User: How does a small helical binder grip a site where a few nonpolar patches lie among charged side chains of both signs? The target is a SixA phosphatase family protein from Catalimonadaceae, and the minibinder has 74 residues.

Target: MVKKLFLGRHAESAEAVAGIKDIERDLTAKGYRDAPRVGKYLFEQNLLPDTVISSSAQRAKATAELMAEQLKYELHKINFSDDLYNASVRTLLKVVNEEQSTCNHLILLAHNPAISYLAEYLSNENIGSIVAGGMIILNFDIGSWEEVSEGNGEFYMYIQPDQIIF

Starting binder: QSIFKSDDELLEALLKLLRKSSTSDSERSKRIRAVVRKIFRAFARMFLGENEGDVSPEDKEEIEELLSELKKLQ

Folding the sequences together gives this model.
Amino acid sequence: MVKKLFLGRHAESAEAVAGIKDIERDLTAKGYRDAPRVGKYLFEQNLLPDTVISSSAQRAKATAELMAEQLKYELHKINFSDDLYNASVRTLLKVVNEEQSTCNHLILLAHNPAISYLAEYLSNENIGSIVAGGMIILNFDIGSWEEVSEGNGEFYMYIQPDQIIF
Amino acid sequence: QSIFKSDDELLEALLKLLRKSSTSDSERSKRIRAVVRKIFRAFARMFLGENEGDVSPEDKEEIEELLSELKKLQ
């Protein structure tokens, strides 16, 4: 059985402004348009998640909710985790390794640079920095998410909001 | 009473409101942000819907109710 890990960076977010906590920074207009486009594309490709885990930062939360609506994924089922806010690569991998074996499609929405480093670490591919709202999808021929480790992911797809054509 | 002429004008106005309310943790400000975000999700459903953006009467009604609620919060 092939498992798919979707490594997503939150959509374009507003710059830091005095009086607004970093964790509360929201998306730009472009971010609010890009996130649902990514979700719609995933839906049309029949790339539907079993589990969505997202950073609790508002920019990731908004990205997750906008994508979930297009994916027909119930919003209340999204797992928001404070641990993913400014998480290290090690923390992100731990979250992946802890996922239930019954999940086949896992979306993880988090922040650069760690999400991009994780994609490269797992695939041994020179992917570079994931664009805002972008998503890397990796295939694993595994039975349990605890088997996800360095270099055992196969590059499947890189979704970039500006390159989506419907 | 006056509806914005285009979706772009409404989107920009809502984003300004969202940013302005983000400087406060008051319950009113939290409610404003929640309402604005619901409007954004409803627009995404209308614009990117399964049937090439066909407007759902339910989504249109939801947006009008949310805009009315937003007006009262201001």

Advisor: It has to cover those patches while giving nearby charges a partner or access to water. At the start, binder helix 1 runs past target I20, D26, A29 and R33, while helix 2 spans target Y32, P36 and the acidic E65 and E69. All structures and outcomes here are model predictions, unverified by experiment.

User: Each variant is compared with the incumbent, the best design so far. What about R37N with R45K? Binder R37 pairs with target D26 and lies against Q58, and binder R45 pairs with target E69.

Advisor: The pair is predicted to be harmful, and the model cannot place the variant reliably. Asparagine lacks arginine's charge and reach, while lysine offers fewer hydrogen bonds, so either salt bridge could suffer.

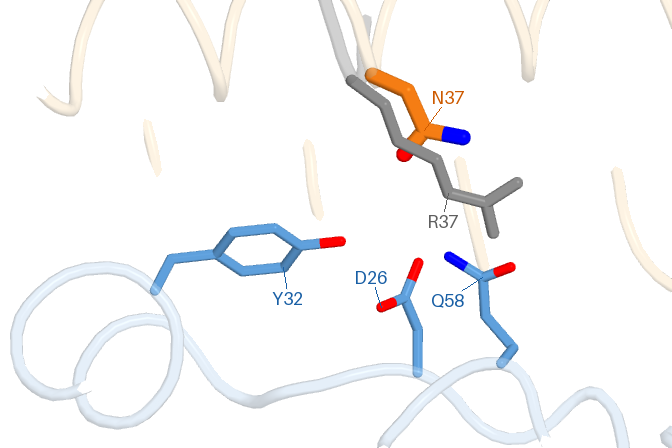
R37N near target D26, Y32 and Q58, with the old side chain gray, the new one orange and target residues blue. The close-ups each come from a single predicted structure, whose polar contacts are dashed; the discussion ignores those that don't recur across predictions.

User: And S22L, R37K and L48E? Besides the R37 bridge, these involve the contact of S22 with target I20, and of L48 with target P36, R37, K40 and Q70.

Advisor: They too are predicted to be harmful, with no dependable binding arrangement. Keeping a positive charge at binder 37 does not save this combination, though burying glutamate beside target P36 could also be costly.

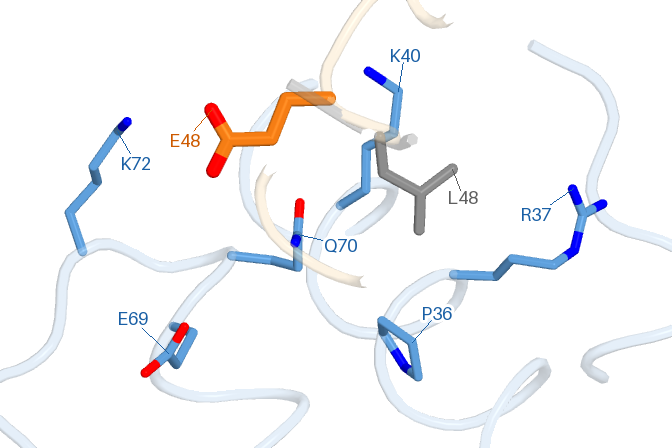
L48E with target P36, R37, K40, E69, Q70 and K72, the variant laid onto the earlier pose.

User: D8S and R37I replace the salt-bridge partners of target R33 and D26. What follows?

Advisor: The prediction is harmful, and the pose is again uncertain. Neither new side chain can pair with a charge. Binder R37 is a shared suspect in these variants, but it never changes alone.

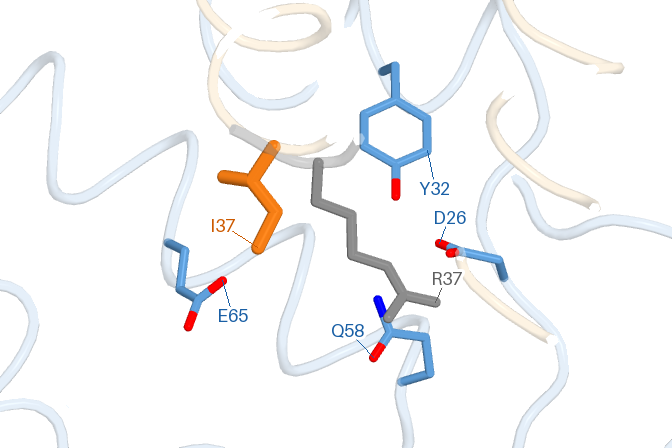
R37I with target D26, Y32, Q58 and E65.

User: What of L11R and L48T? L11 rests on target R33, and L48 on the patch around target P36.

Advisor: Together they are predicted to be helpful, giving a new incumbent. R11 only grazes target R33. T48 keeps target P36, K40 and Q70, including the backbone hydrogen bond to K40, but leaves target R37. Binder R41 shifts its packing from target E69 to L66, and binder F47 gains target R33. A smaller residue at 48 may let helix 2 settle better, though the credit cannot be divided.

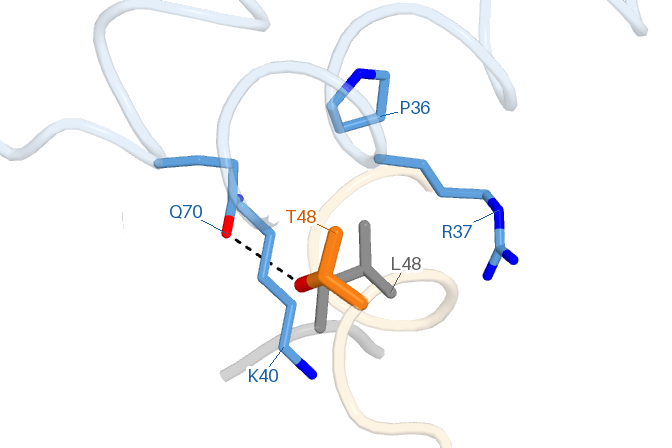
L48T with target P36, R37, K40 and Q70.

User: How do R37G, F40W and R41H fare? R37 bridges to target D26, F40 meets target Y32, and R41 bridges to target E65 while touching L66.

Advisor: They are predicted to be very harmful, leaving no trustworthy pose. Losing both arginines probably strands acidic target groups, while glycine may loosen the helix and tryptophan crowd the tyrosine.

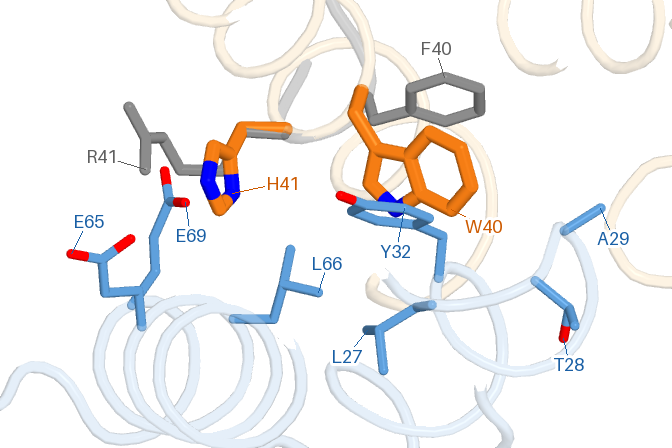
R41H and F40W with target residues including Y32, E65, L66 and E69, the variant laid onto the earlier pose.

User: Consider T23K, F40L and G49L. T23 contacts target G19, F40 sits on target Y32, and loop residue G49 brushes target K40.

Advisor: This set is predicted to be very helpful and becomes the incumbent. K23 lies against target I20, L40 keeps target Y32, and L49 lightly touches target R37. Binder R41 regains packing with target E69, while A44 eases off target P36. Lysine's hydrocarbon stem may suit the isoleucine, and leucine may fit the tyrosine more easily, but no substitution is isolated.

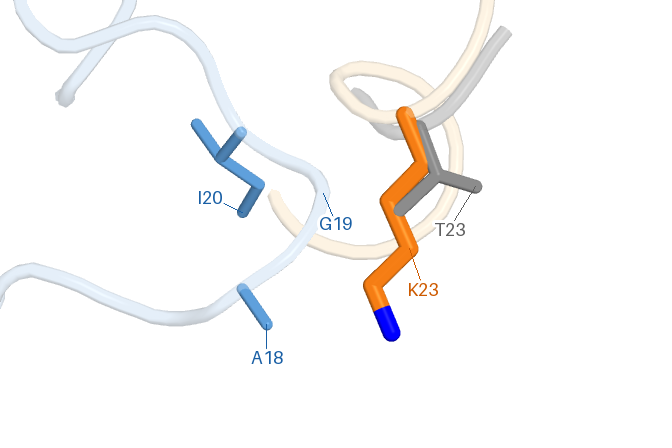
T23K with target A18, G19 and I20.

User: What happens with L18M and R19H? L18 lies against target D26, and R19 skims target A14 and I20.

Advisor: The predicted effect is strongly harmful. M18 retains target D26, and H19 makes only faint contacts, now including target D26 and L27. Binder K23 loses target I20, and F47 loses both target R33 and its backbone hydrogen bond to target R37. A change in helix 1 seems to unsettle both ends of the interface.

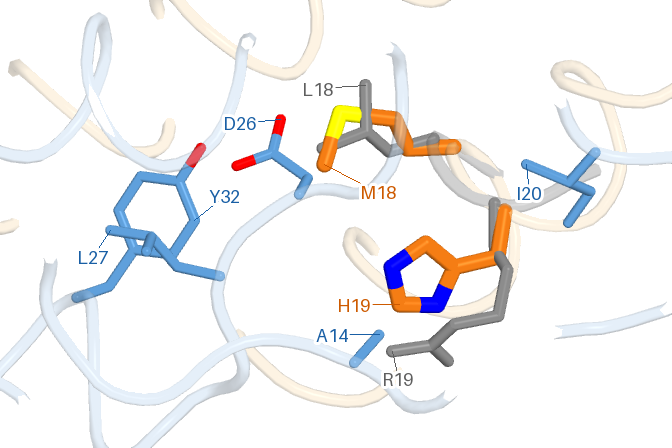
R19H and L18M with target A14, I20, D26, L27 and Y32.

User: And R19Q with K23Q, where both old residues reach target I20, R19 only lightly?

Advisor: That is predicted to be harmless, with no real change, so the incumbent stays. Q19 brushes target V17 and I20, and Q23 still rests on I20. A long side chain apparently serves here without a positive charge.

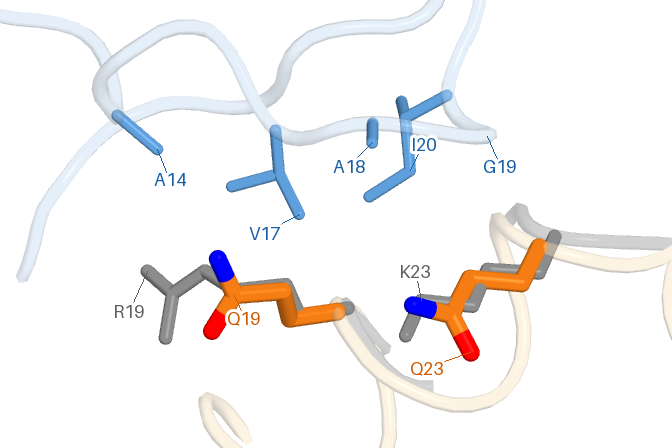
K23Q and R19Q with target A14, V17, A18, G19 and I20.

User: What about L15F and R41D? L15 covers target A29 and Y32, while R41 bridges to target E65 and E69.

Advisor: These are predicted to be severely harmful. The binder adopts a different pose, with F15 against target E65, L66, E69 and L75. D41 pairs with target K61 but sits near the like-charged E65. Charge reversal, added bulk or both may drive the move.

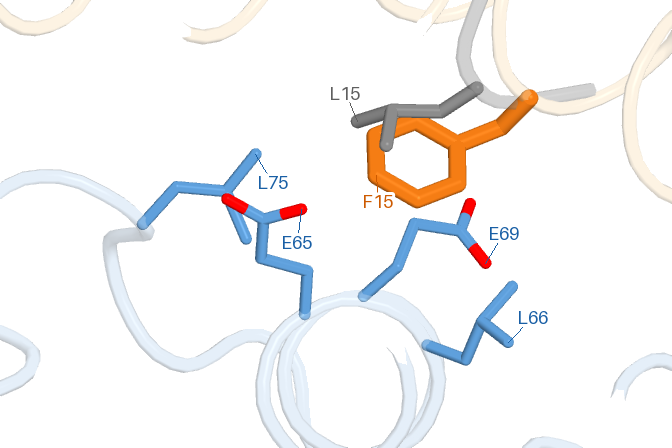
L15F with target E65, L66, E69 and L75, the old binder laid onto the new pose.

User: R41A removes the same bridges, and comes with E64D in helix 3, where E64 has no steady target contact. What is expected?

Advisor: A very harmful result is predicted. A41 scarcely reaches target Y32 and L66, D64 stays off the interface, and binder F47 loses its backbone hydrogen bond. Since E64D is a conservative change away from the target, the missing arginine is the likelier cause.

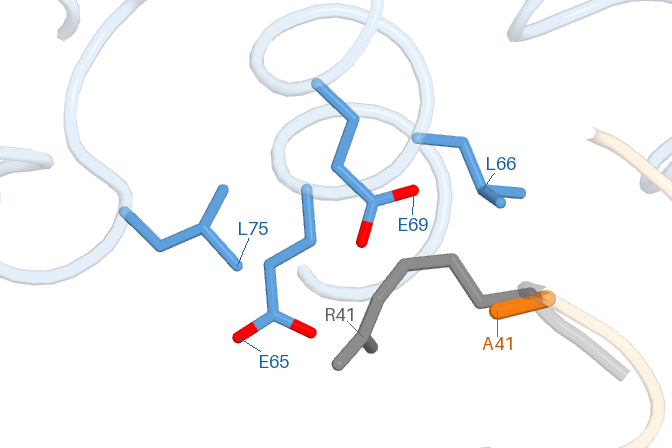
R41A with target E65, L66, E69 and L75.

User: How about R45Y and F47W? R45 pairs with target E69. F47 touches target Y32, R33 and R37, and hydrogen-bonds to that R37 through backbone.

Advisor: The combination is predicted to be highly harmful. Y45 trades the salt bridge for contact with target Q70, W47 merely grazes target Y32, and binder T48 loses its packing with target K40. The larger ring probably cannot sit where phenylalanine does, and the lost charge may add to the cost.

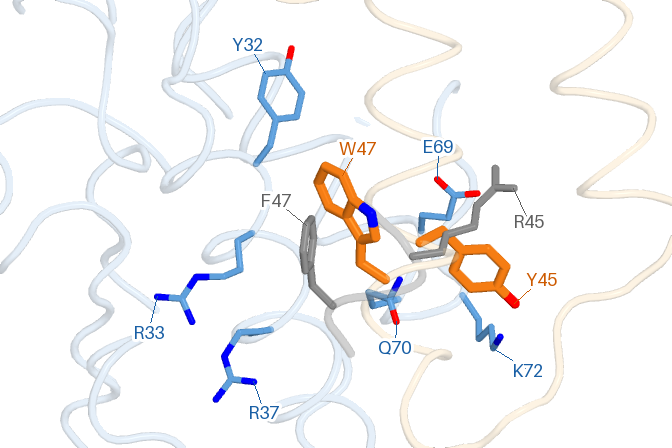
F47W and R45Y with target Y32, R33, R37, E69, Q70 and K72.

User: And E12A with D25E? E12 just reaches target A29, and loop residue D25 pairs with target K21.

Advisor: They are predicted to be harmless but no improvement, and are not kept. A12 has no steady contact, E25 preserves the bridge, and binder E50 gains target F166. Either acid appears able to reach the lysine.

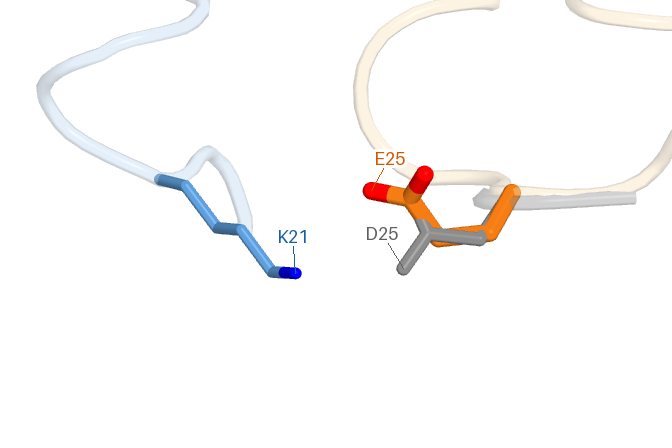
D25E with target K21.

User: What do D7A, R19Q and E27P do? Only R19 touches the target, faintly, at A14 and I20.

Advisor: The trio is predicted to be harmful. Q19 again brushes target V17 and I20, while A7 and P27 make no steady contact. Binder R11 comes close to the like-charged target R33, and F47 loses that residue and its backbone hydrogen bond. R19Q was tolerated alongside K23Q, so suspicion falls on the other substitutions, perhaps through altered helix shape or charge.

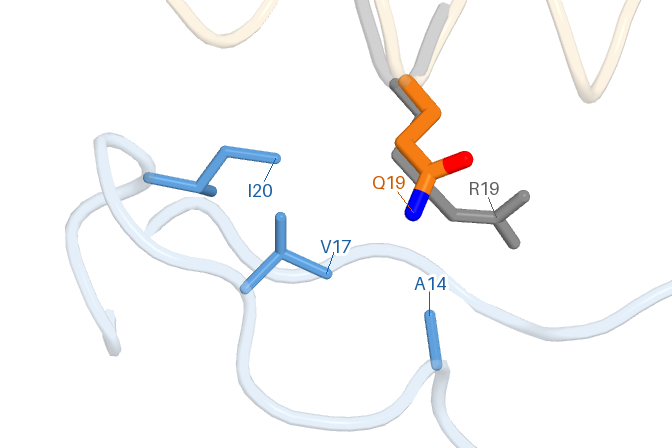
R19Q with target A14, V17 and I20.

User: What of T48S and E50M? T48 sits against target P36, K40 and Q70, and E50 lightly touches target F166.

Advisor: Here the prediction is very harmful. S48 loses target P36 and only skims K40 and Q70, and M50 has no steady partner. Binder F47 loses the same contacts as before, and a new bridge from binder E52 to target K40 does not compensate. Threonine's methyl group may be needed to fill this patch.

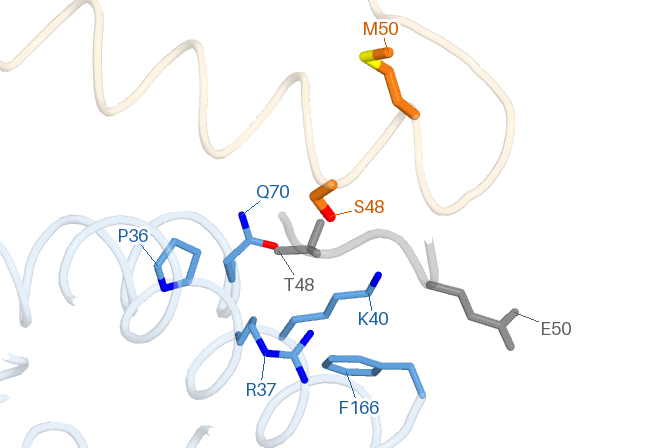
T48S and E50M with target P36, R37, K40, Q70 and F166.

User: And E12R with E50A, whose old residues graze target A29 and F166 respectively?

Advisor: This pair is predicted to be harmful. Neither new residue holds a contact. Binder E52 again pairs with target K40, while F47 again loses target R33 and its hydrogen bond. Both variants lacking E50 show this shift, hinting that it helps position the loop, though its own contact explains little.

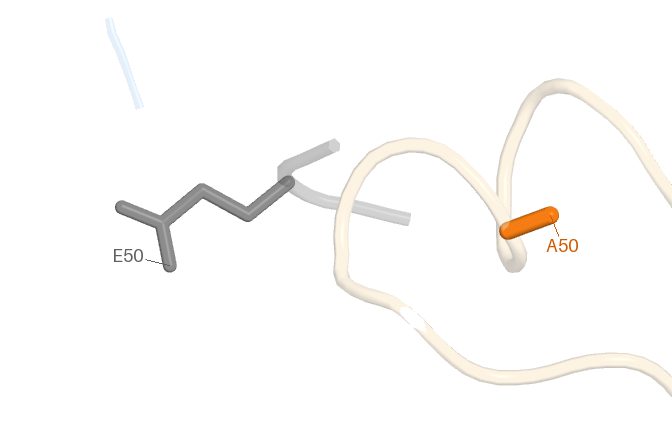
E50A, with the old binder laid onto the new pose and no target residue near enough to draw.

User: What about L15A and A44G? L15 covers target A29 and Y32, and A44 brushes target Y32, P36 and L66.

Advisor: The two are predicted to be helpful, and the variant takes over as incumbent. A15 keeps target A29, and G44 remains faintly in touch with target Y32 and P36. Binder R11 now rests on target A29, L18 on target Y32 and R19 on target A14. Less bulk may let the helices approach more closely, outweighing glycine's usual cost in a helix.

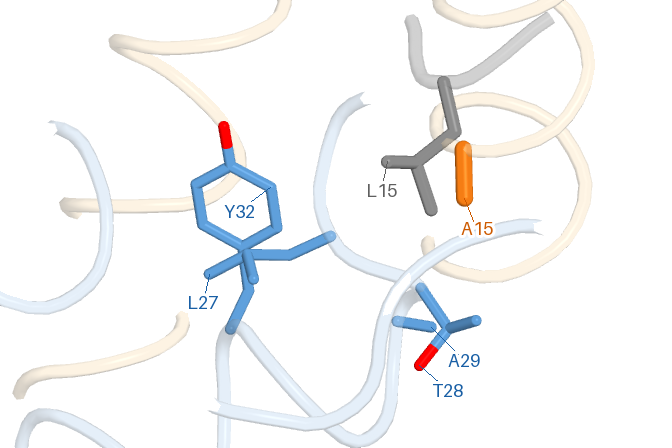
L15A with target L27, T28, A29 and Y32.

User: How do E12L and F47I fare? E12 grazes target A29, while F47 lies along target R33 and R37 with its backbone hydrogen bond.

Advisor: They are predicted to be very harmful. L12 remains marginal, and I47 keeps target R33 but loses both interactions with target R37. A branched side chain probably substitutes poorly for a flat ring against arginines.

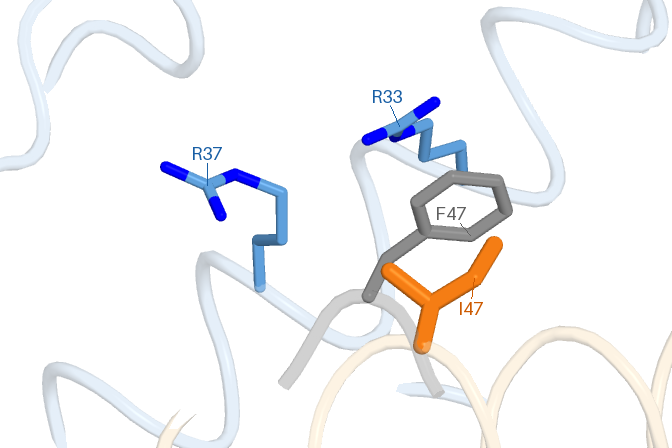
F47I with target R33 and R37.

User: Which design is best overall, and what does this target want?

Advisor: The best carries L11R, L15A, T23K, F40L, A44G, L48T and G49L. It is predicted to be far better than the start, with a confidently modelled interface.

Final binder: QSIFKSDDELREALAKLLRKSSKSDSERSKRIRAVVRKILRAFGRMFTLENEGDVSPEDKEEIEELLSELKKLQ

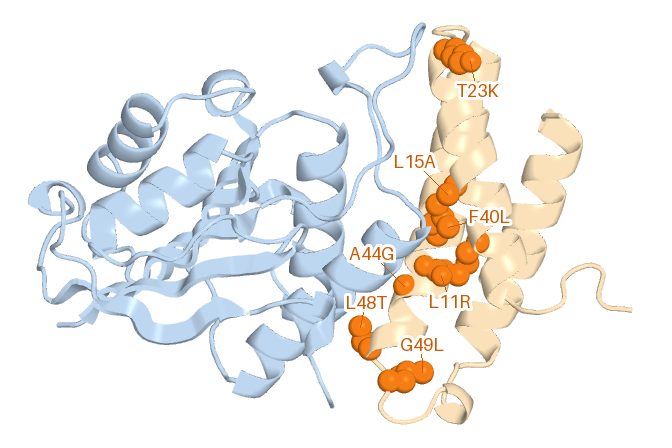
The final complex, with the target pale blue, the binder pale orange and side chains that differ from the start as orange spheres.

The predictions favor arginines facing the target's acids: binder R37 at D26, R41 at E65 and R45 at E69. The evidence is most direct for R41. They also favor phenylalanine at binder 47 against target R33 and R37, threonine at 48 against target P36, and leucines at 18 and 40 on target Y32. Small residues suit binder 15 and 44, where R11 can then hydrogen-bond to the backbone of target A29. Lysine or glutamine at binder 23 covers target I20.

They disfavor removing or reversing the helix 2 charges, adding larger rings at 15, 40 or 47, shrinking 48 to serine and replacing E50. Because every variant combines substitutions, these preferences for individual positions remain inferences.